Shaping a nanobody interface with a Vibrionaceae McjB domain protein

The surface this nanobody covers is a patchwork of loops, helices and strands, where exposed hydrophobic side chains lie among charged ones. It belongs to the microcin J25-processing protein McjB C-terminal domain-containing protein from Vibrionaceae.

Target sequence: MYEFSKIVREIFLENKENIDLPFFYSFPKNSCESASYFLAALLAQKFSGKEFFVVHGYKHSSDEHHYWVEVDGRVIDITADQFSNIREPIYGADCHPLEGKFFQDSKTEARQAFKHFNLVELERKKAVWRYISTLIEQRR

Starting nanobody: QLQLVESGGGLVQAGGSMRLSCAASGTIKNYYFGWHRQAPGKQRELVAKIYDGGSNYDDSVKGRFTISRDNTKNTVYLQMNSLKVEDTAVYYCAAASVKSPSREYWGQGTQVTVSS

Modelled complex:
């Protein structure tokens, strides 16, 4: 699952100009919500024996939001390196290095999270899913 | 179809504050909004983004800039505090539609110049 998450991050980096999500061209910056929702859903589809979660963190002092994925109590954060003090994405850490800065606002199972993902309307969400899935298939 | 007009730019000394406004020609309810900037010779970058009460910031502006919106005035704001010379850029307001077809609307830009 960690190697698959690395592949998804590579696809996002290489195709950020063509992924039809609001302002995704700035990935990994300002894209943590969309990236985490899609990654968690892709992981849940591929690894049906595991339970993946989208975690929403909130920093009251600056009105900031951050999103990442958790599985087996471990962190996957493919946008963590948007923060200046984190050099690379996180694949399976025991705790989030920003844990003390972001209050955990919610933790939602991946399929439920994706069902309610509404940053774009349903047909656009389906089209983006098909596009990303095609790119994953082409990597095989 | 959606027209965006930025205002509030100008010259300010380092350490100062400035507020940018983005007035929309219609309802902003179904749009994501972002403030982007482009310094001379650099690529455009997303500075701040807002949707449905949630906001995100580039690391270079966290704690200094605040994005907000007023749905009754169809206006989005960028409050910029503790300005630095490296914040000098043309600042653009942009909206991205939630509905199909996917569309982005851009303002003309407003110059922000921070002098030392």
């Amino acid at each position: 699952m960690y190697e698959f998450s690395k592949i998804v991050r590579e696809i996002f980096l290489e195709n950020k100009e063509n992924i039809d999500l609001p302002f995704f061209y700035s990935f990994p910056k300002n894209s943590c919500e969309s990236a985490s929702y899609f990654l968690a859903a892709l992981l849940a589809q591929k690894f049906s024996g595991k339970e993946f979660f989208v975690v929403h963190g909130y920093k009251h002092s600056s009105d900031e939001h951050h999103y990442w994925v958790e599985v087996d109590g471990r962190v996957i954060d493919i946008t963590a390196d948007q923060f200046s003090n984190i050099r690379e994405p996180i694949y399976g850490a025991d705790c989030h290095p920003l844990e003390g800065k972001f209050f955990q606002d919610s933790k939602t199972e991946a399929r439920q999270a994706f069902k309610h993902f509404n940053l774009v309307e349903l047909e656009r969400k389906k089209a983006v899913w098909r596009y990303i899935s095609t790119l994953i298939e082409q990597r095989r | 179809q959606l027209q965006l007009v930025e205002s509030g730019g100008g010259l300010v000394q380092a350490g100062g504050s400035m507020r940018l406004s983005c007035a929309a020609s219609g309802t902003i309810k179904n749009y994501y909004f972002g403030w982007h900037r482009q310094a001379p010779g650099k690529q455009r970058e997303l500075v701040a983004k807002i949707y449905d009460g949630g906001s995100n910031y580039d690391d270079s502006v966290k704690g200094r800039f605040t994005i907000s919106r007023d749905n009754t005035k169809n206006t989005v704001y960028l409050q910029m505090n503790s300005l630095k010379v490296e914040d000098t850029a043309v600042y653009y307001c942009a909206a991205a539609s939630v509905k199909s077809p996917s569309r982005e609307y851009w303002g003309q830009g407003t110059q922000v110049t921070v002098s030392s």

All structures here are computer models, and the binding effects are predicted from them rather than measured. Numbering runs sequentially along each chain and follows no antibody scheme.

At the outset, binder residues His36, Leu46, Lys49, Ala94 and Ala96 gather around target Phe23. Of the binder's three complementarity-determining regions (CDRs), CDR1 meets target Pro22 and Leu119, CDR2 reaches target Lys29 and His65, and CDR3 runs along target Glu121 and Arg124. Each variant is built on the best design so far, the current lead.

The replacement p.Phe33Pro removes a CDR1 ring that only grazes target Phe23. The variant is predicted to engage the target less strongly than the starting design and is set aside. No reliable bound structure emerges. Proline restricts the backbone and lacks an amide hydrogen, so it may distort this segment.

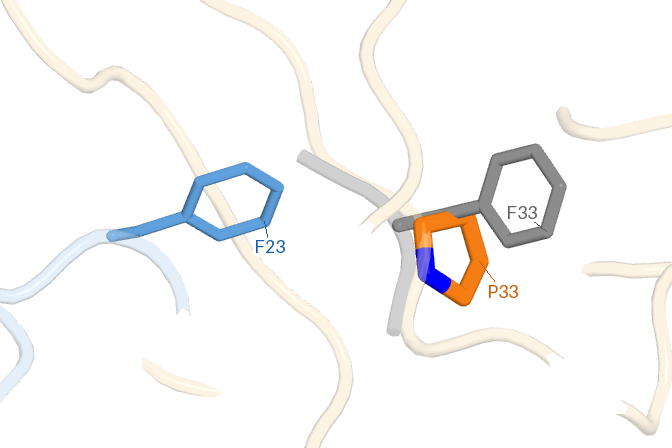
The p.Phe33Pro variant is laid onto the earlier pose near target Phe23, with the old side chain gray, the new one orange and target residues blue. Throughout, dashed lines are the polar contacts of just the one model drawn; only those that persist from model to model count as bonds in the text.

Neighboring Gly34, also in marginal contact with target Phe23, gains a long, charged side chain in p.Gly34Arg. Predicted affinity is reduced, and the current lead stays. The binding geometry is uncertain, but there may be too little room for arginine.

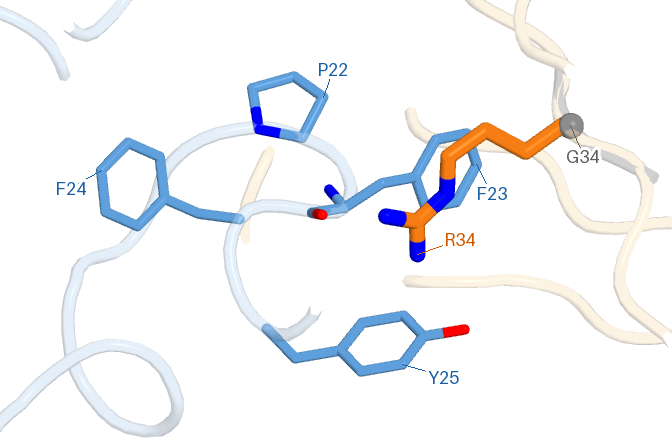
The p.Gly34Arg variant is overlaid on the earlier pose beside target Pro22, Phe23, Phe24 and Tyr25.

The next variant combines p.Asp52Gly and p.Gly54Arg in CDR2 with p.Val98Ala in CDR3. Asp52 has no persistent contact, Gly54 brushes target His65, and Val98 rests against target Val120 while forming a backbone hydrogen bond with target Glu121. Compared with the current lead, this binder shows a gain in predicted affinity, and all three replacements carry forward. Arg54 forms a salt bridge with target Glu33 and a hydrogen bond to target Tyr67. Ala98 keeps the backbone bond, Gly52 makes no lasting contact, and the backbone of binder Lys99 now bonds to target Arg124. The new polar contacts plausibly help, although this variant cannot apportion the credit.

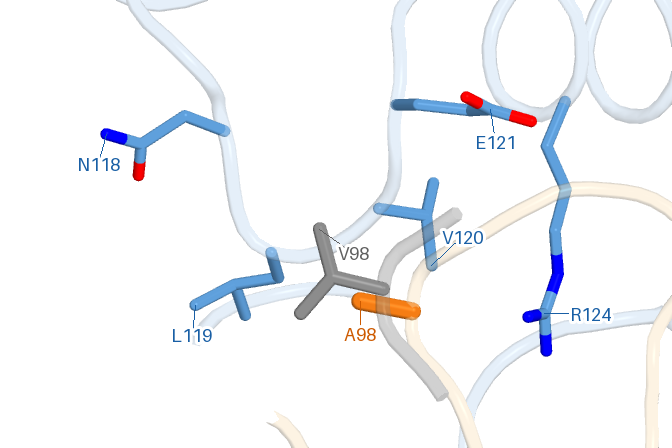
The p.Val98Ala site is shown with target Asn118, Leu119, Val120, Glu121 and Arg124.

In p.Phe33Leu, the CDR1 ring at the edge of target Phe23 becomes a smaller, branched hydrocarbon. The result is improved predicted binding, and this variant becomes the current lead. Leu33 touches the target just as lightly, so the contacts do not explain the gain.

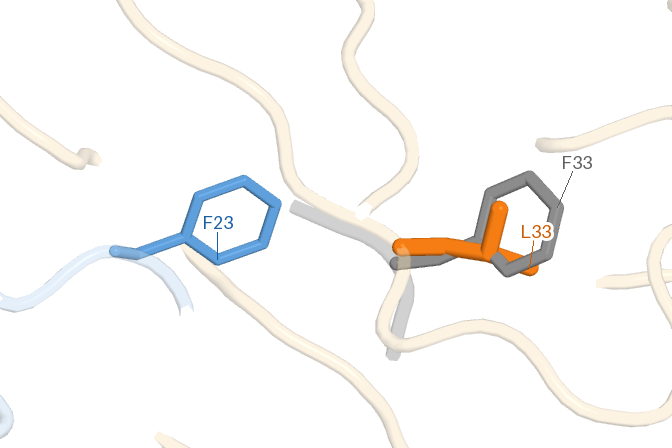
The p.Phe33Leu site is shown beside target Phe23.

The replacement p.Gly34Trp puts the largest side chain where glycine skims target Phe23. Carrying it, the nanobody is expected to be a much weaker binder than the current lead, so glycine stays. No dependable pose is found. Since both arginine and tryptophan fare poorly despite their different chemistry, bulk is the likely problem.

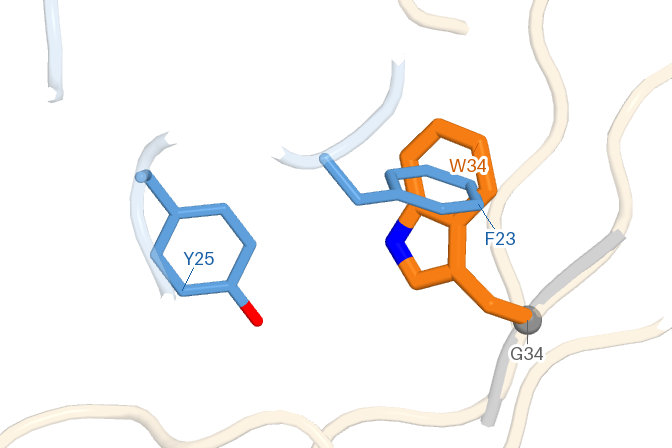
The p.Gly34Trp variant is superimposed on the earlier pose near target Phe23 and Tyr25.

With p.Ala98Val, valine returns to the CDR3 position whose backbone pairs with that of target Glu121. Judged against the current lead, it confers greatly diminished predicted binding and is dropped. The backbone bond survives, and binder Tyr51 and Lys99 even regain contact with target Leu119 and Glu121, respectively. These contacts do not account for the loss, but the comparison isolates a preference for alanine over valine. Branching close to the backbone may favor a less suitable loop shape.

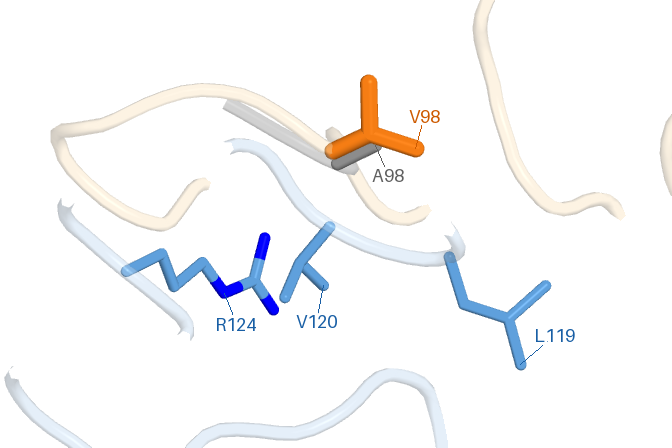
The p.Ala98Val site is shown with target Leu119, Val120 and Arg124.

Another variant pairs p.Tyr51Ser in CDR2 with p.Lys99Asp in CDR3. In the current lead, Tyr51 has no stable target contact, and Lys99 bonds through its backbone to target Arg124. The variant is predicted to engage the target more strongly, and both replacements are kept. Ser51 likewise finds no steady partner, Asp99 preserves the backbone bond, and binder Ser100 loses a hydrogen bond to target Glu121. A negative charge may suit the neighborhood of target Arg124 better than a positive one, but no salt bridge appears and neither replacement is tested alone.

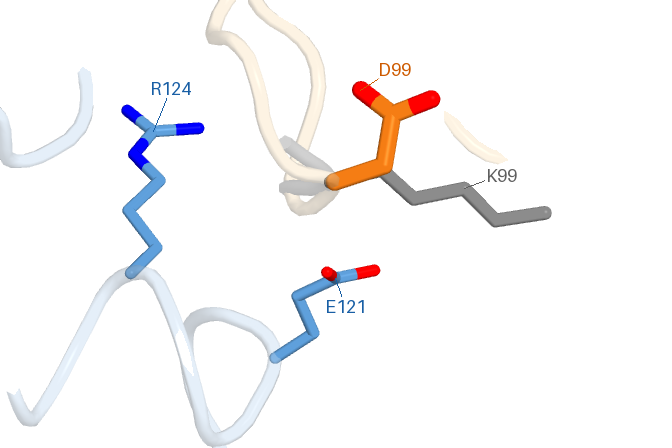
The p.Lys99Asp site is shown with target Glu121 and Arg124.

Together, p.Arg54Gly and p.Ala98Val restore two starting residues. By now Arg54 lies against target His65 and bonds to target Tyr67, while Ala98 maintains its backbone link to target Glu121. Predicted affinity is sharply reduced, and the current lead stands. Gly54 hardly reaches target His65 and loses the hydrogen bond, whereas Val98 keeps its link and touches target Leu119. Valine was already costly alone, so the share due to losing arginine is unclear.

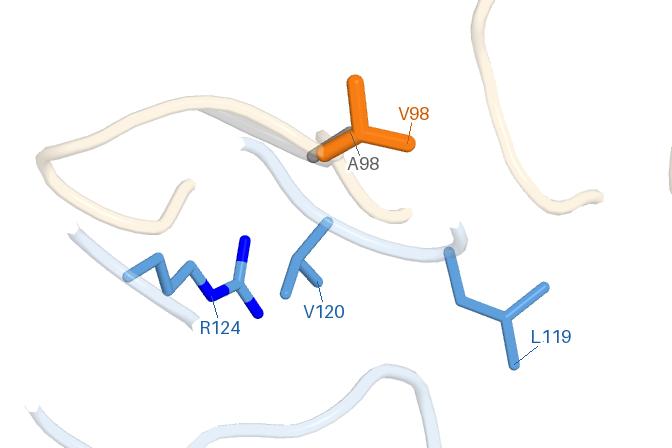
The p.Ala98Val site in this double variant is shown with target Leu119, Val120 and Arg124.

The replacement p.Glu104Lys reverses the charge of a CDR3 residue in glancing contact with target Phe23. In comparison to the current lead, this binder shows a large loss of predicted affinity and is discarded. It cannot be placed reliably on the target. Glutamate may support the loop's shape or charge balance despite making so little direct contact.

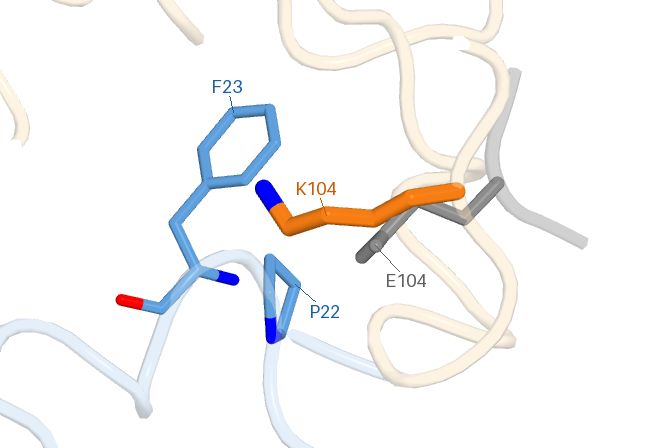
The p.Glu104Lys variant is laid onto the earlier pose near target Pro22 and Phe23.

In p.Ser100Arg, arginine replaces a small CDR3 residue that nestles against target Glu121 and Arg124 and bonds to the former through its backbone. The outcome is far poorer predicted binding, so serine stays. Arg100 still touches target Arg124 but loses Glu121 and comes close to target Arg130. The lost bond and repulsion between positive charges may outweigh contacts gained elsewhere.

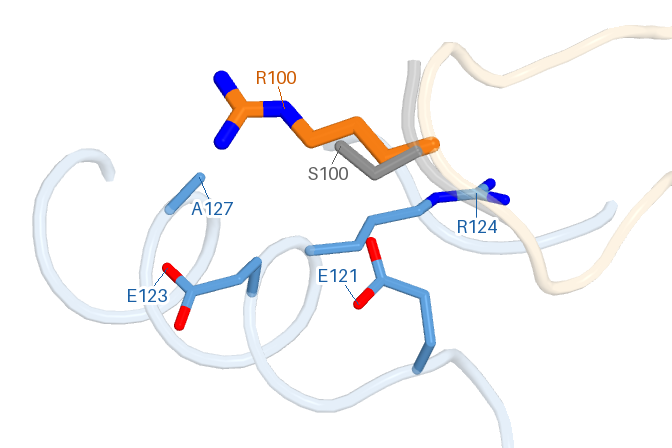
The p.Ser100Arg site is shown with target Glu121, Glu123, Arg124 and Ala127.

The replacement p.Arg54Ser shortens the CDR2 side chain that reaches target His65 and Tyr67. Carrying it, the nanobody is predicted to be a far weaker binder than the current lead, which is retained. Ser54 only brushes the histidine and makes no bond to the tyrosine. This single change suggests that arginine's reach matters and that polarity alone is insufficient.

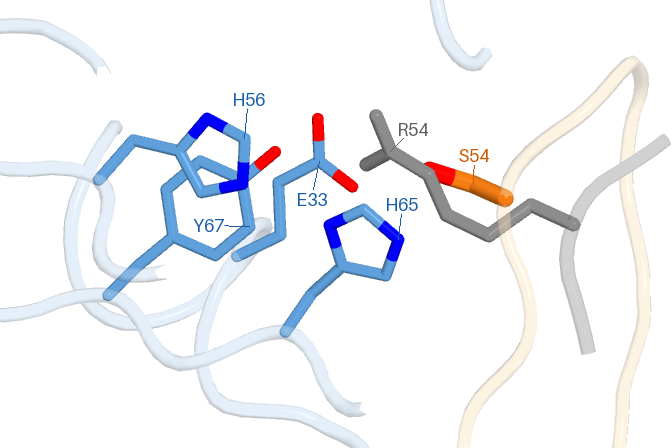
The p.Arg54Ser site is shown with target Glu33, His56, His65 and Tyr67.

Three CDR3 replacements come together in p.Ala98Trp, p.Ser100Glu and p.Ser102His. Ala98 and Ser100 make backbone bonds to target Glu121, Ser102 bonds to target Asp20, and both serines lean on target Arg124. Judged against the current lead, the set confers diminished predicted binding and is not kept. Trp98 adds contacts with target Asn118, Val120 and Arg124, and His102 still engages target Asp20. However, Glu100 loses target Glu121, and binder positions 99, 100 and 102 largely release target Arg124. Gains in one part of the loop seem to be outweighed by losses in another.

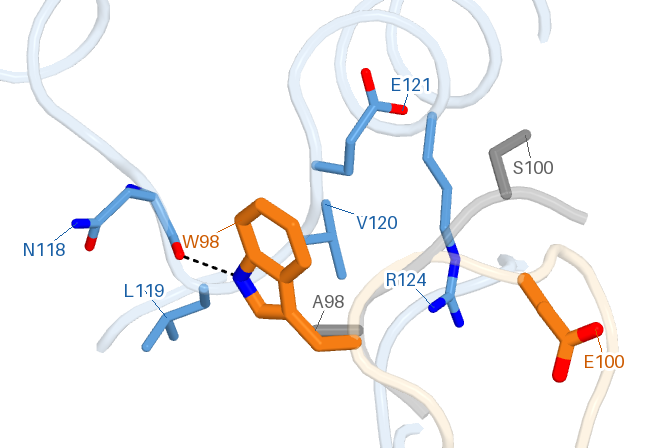
The p.Ala98Trp and p.Ser100Glu sites are shown with target Asn118, Leu119, Val120, Glu121 and Arg124.

The pair p.Ser97Gly and p.Glu104Ala trims two CDR3 side chains. Ser97 bonds through its backbone to target Arg124, and Glu104 grazes target Phe23. This variant is predicted to engage the target much less strongly than the current lead and is set aside. Its bound arrangement is unresolved. Glycine may loosen the loop, or the missing glutamate may matter again, but the effects cannot be separated.

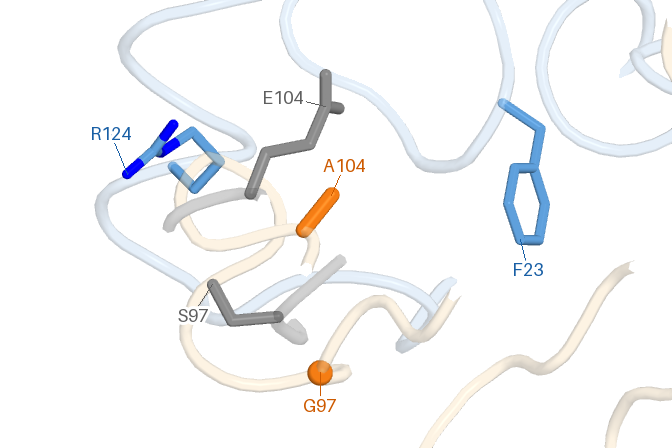
The variant with p.Ser97Gly and p.Glu104Ala is overlaid on the earlier pose near target Phe23 and Arg124.

With p.Arg54Tyr, an aromatic ring replaces the arginine that contacts target His65 and Tyr67. Predicted affinity is greatly reduced, and arginine stays. There is no trustworthy pose to inspect. Taken with the serine result, this suggests that the site favors a long, flexible, positive side chain over size or hydrogen bonding alone.

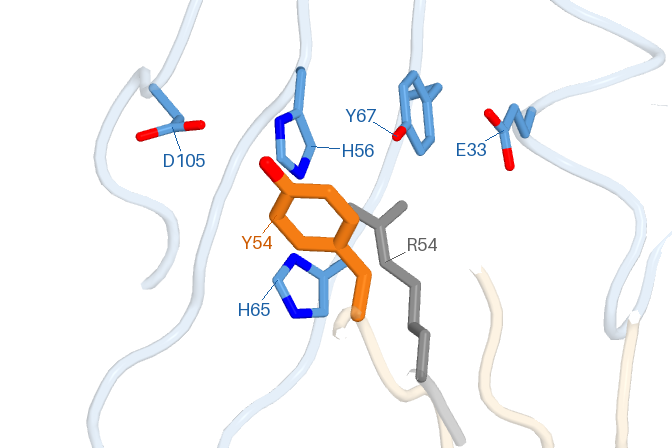
The p.Arg54Tyr variant is superimposed on the earlier pose near target Glu33, His56, His65, Tyr67 and Asp105.

Another variant joins p.Asp58Glu in CDR2 with p.Ser100Arg and p.Ser102Thr in CDR3. Asp58 forms a salt bridge with target Lys29, while the serines between them contact target Asp20, Glu121 and Arg124. Compared with the current lead, this binder shows a large loss of predicted affinity and is dropped. Yet Glu58 keeps the salt bridge, Thr102 keeps the bond to target Asp20, and Arg100 lies against target Glu121, Glu123 and Arg124. Binder Arg44 loses target Tyr25, but hydrogen bonds appear elsewhere, so the contacts offer no clear explanation. Arg100 is a reasonable suspect because it was also unfavorable alone.

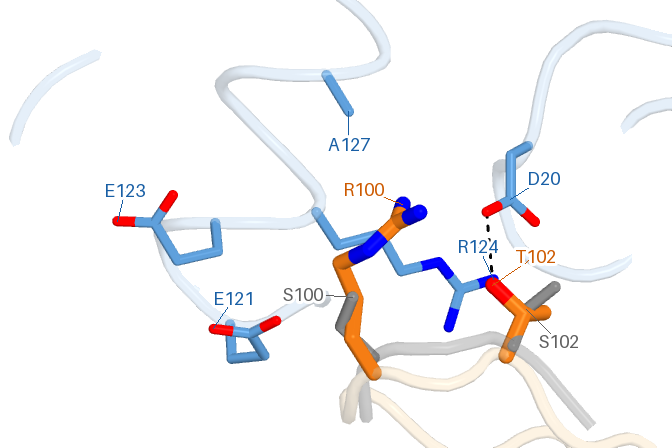
The p.Ser100Arg and p.Ser102Thr sites are shown with target Asp20, Glu121, Glu123, Arg124 and Ala127.

The best design overall carries p.Phe33Leu, p.Tyr51Ser, p.Asp52Gly, p.Gly54Arg, p.Val98Ala and p.Lys99Asp. It is predicted to bind far better than the starting nanobody, and its interface is modelled with confidence.

Final sequence: QLQLVESGGGLVQAGGSMRLSCAASGTIKNYYLGWHRQAPGKQRELVAKISGGRSNYDDSVKGRFTISRDNTKNTVYLQMNSLKVEDTAVYYCAAASADSPSREYWGQGTQVTVSS

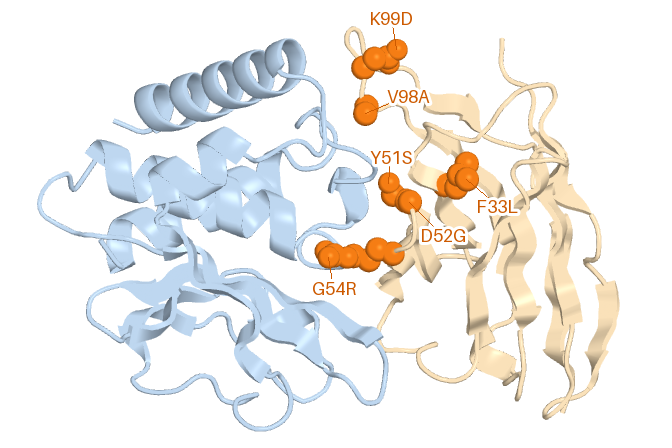
The whole final complex is shown with the target pale blue, the binder pale orange and side chains that differ from the start as orange spheres.

For this target, the predictions favor a close fit around its Pro22, Phe23 and Tyr25, supplied by binder Tyr32, His36, Arg44, Leu46, Lys49, Ala94 and Ala96. Binder Asp58 and Lys62 add salt bridges to target Lys29 and Glu64, and binder Asp59 bonds to target Ser84, although none of these positions is tested individually. In the binder's CDR1, leucine is preferred at 33 and glycine at 34. In CDR2, the long, positive Arg54 reaches target His65 and Tyr67, with the small Ser51 and Gly52 accepted nearby.

Along CDR3, the predictions favor compact residues (Ser97, Ala98, Asp99, Ser100 and Ser102) that hydrogen bond to target Asp20, Glu121 and Arg124, largely through the binder's backbone. They disfavor proline at binder position 33, bulk at 34, serine or tyrosine at 54, valine at 98, arginine at 100 and charge reversal at 104.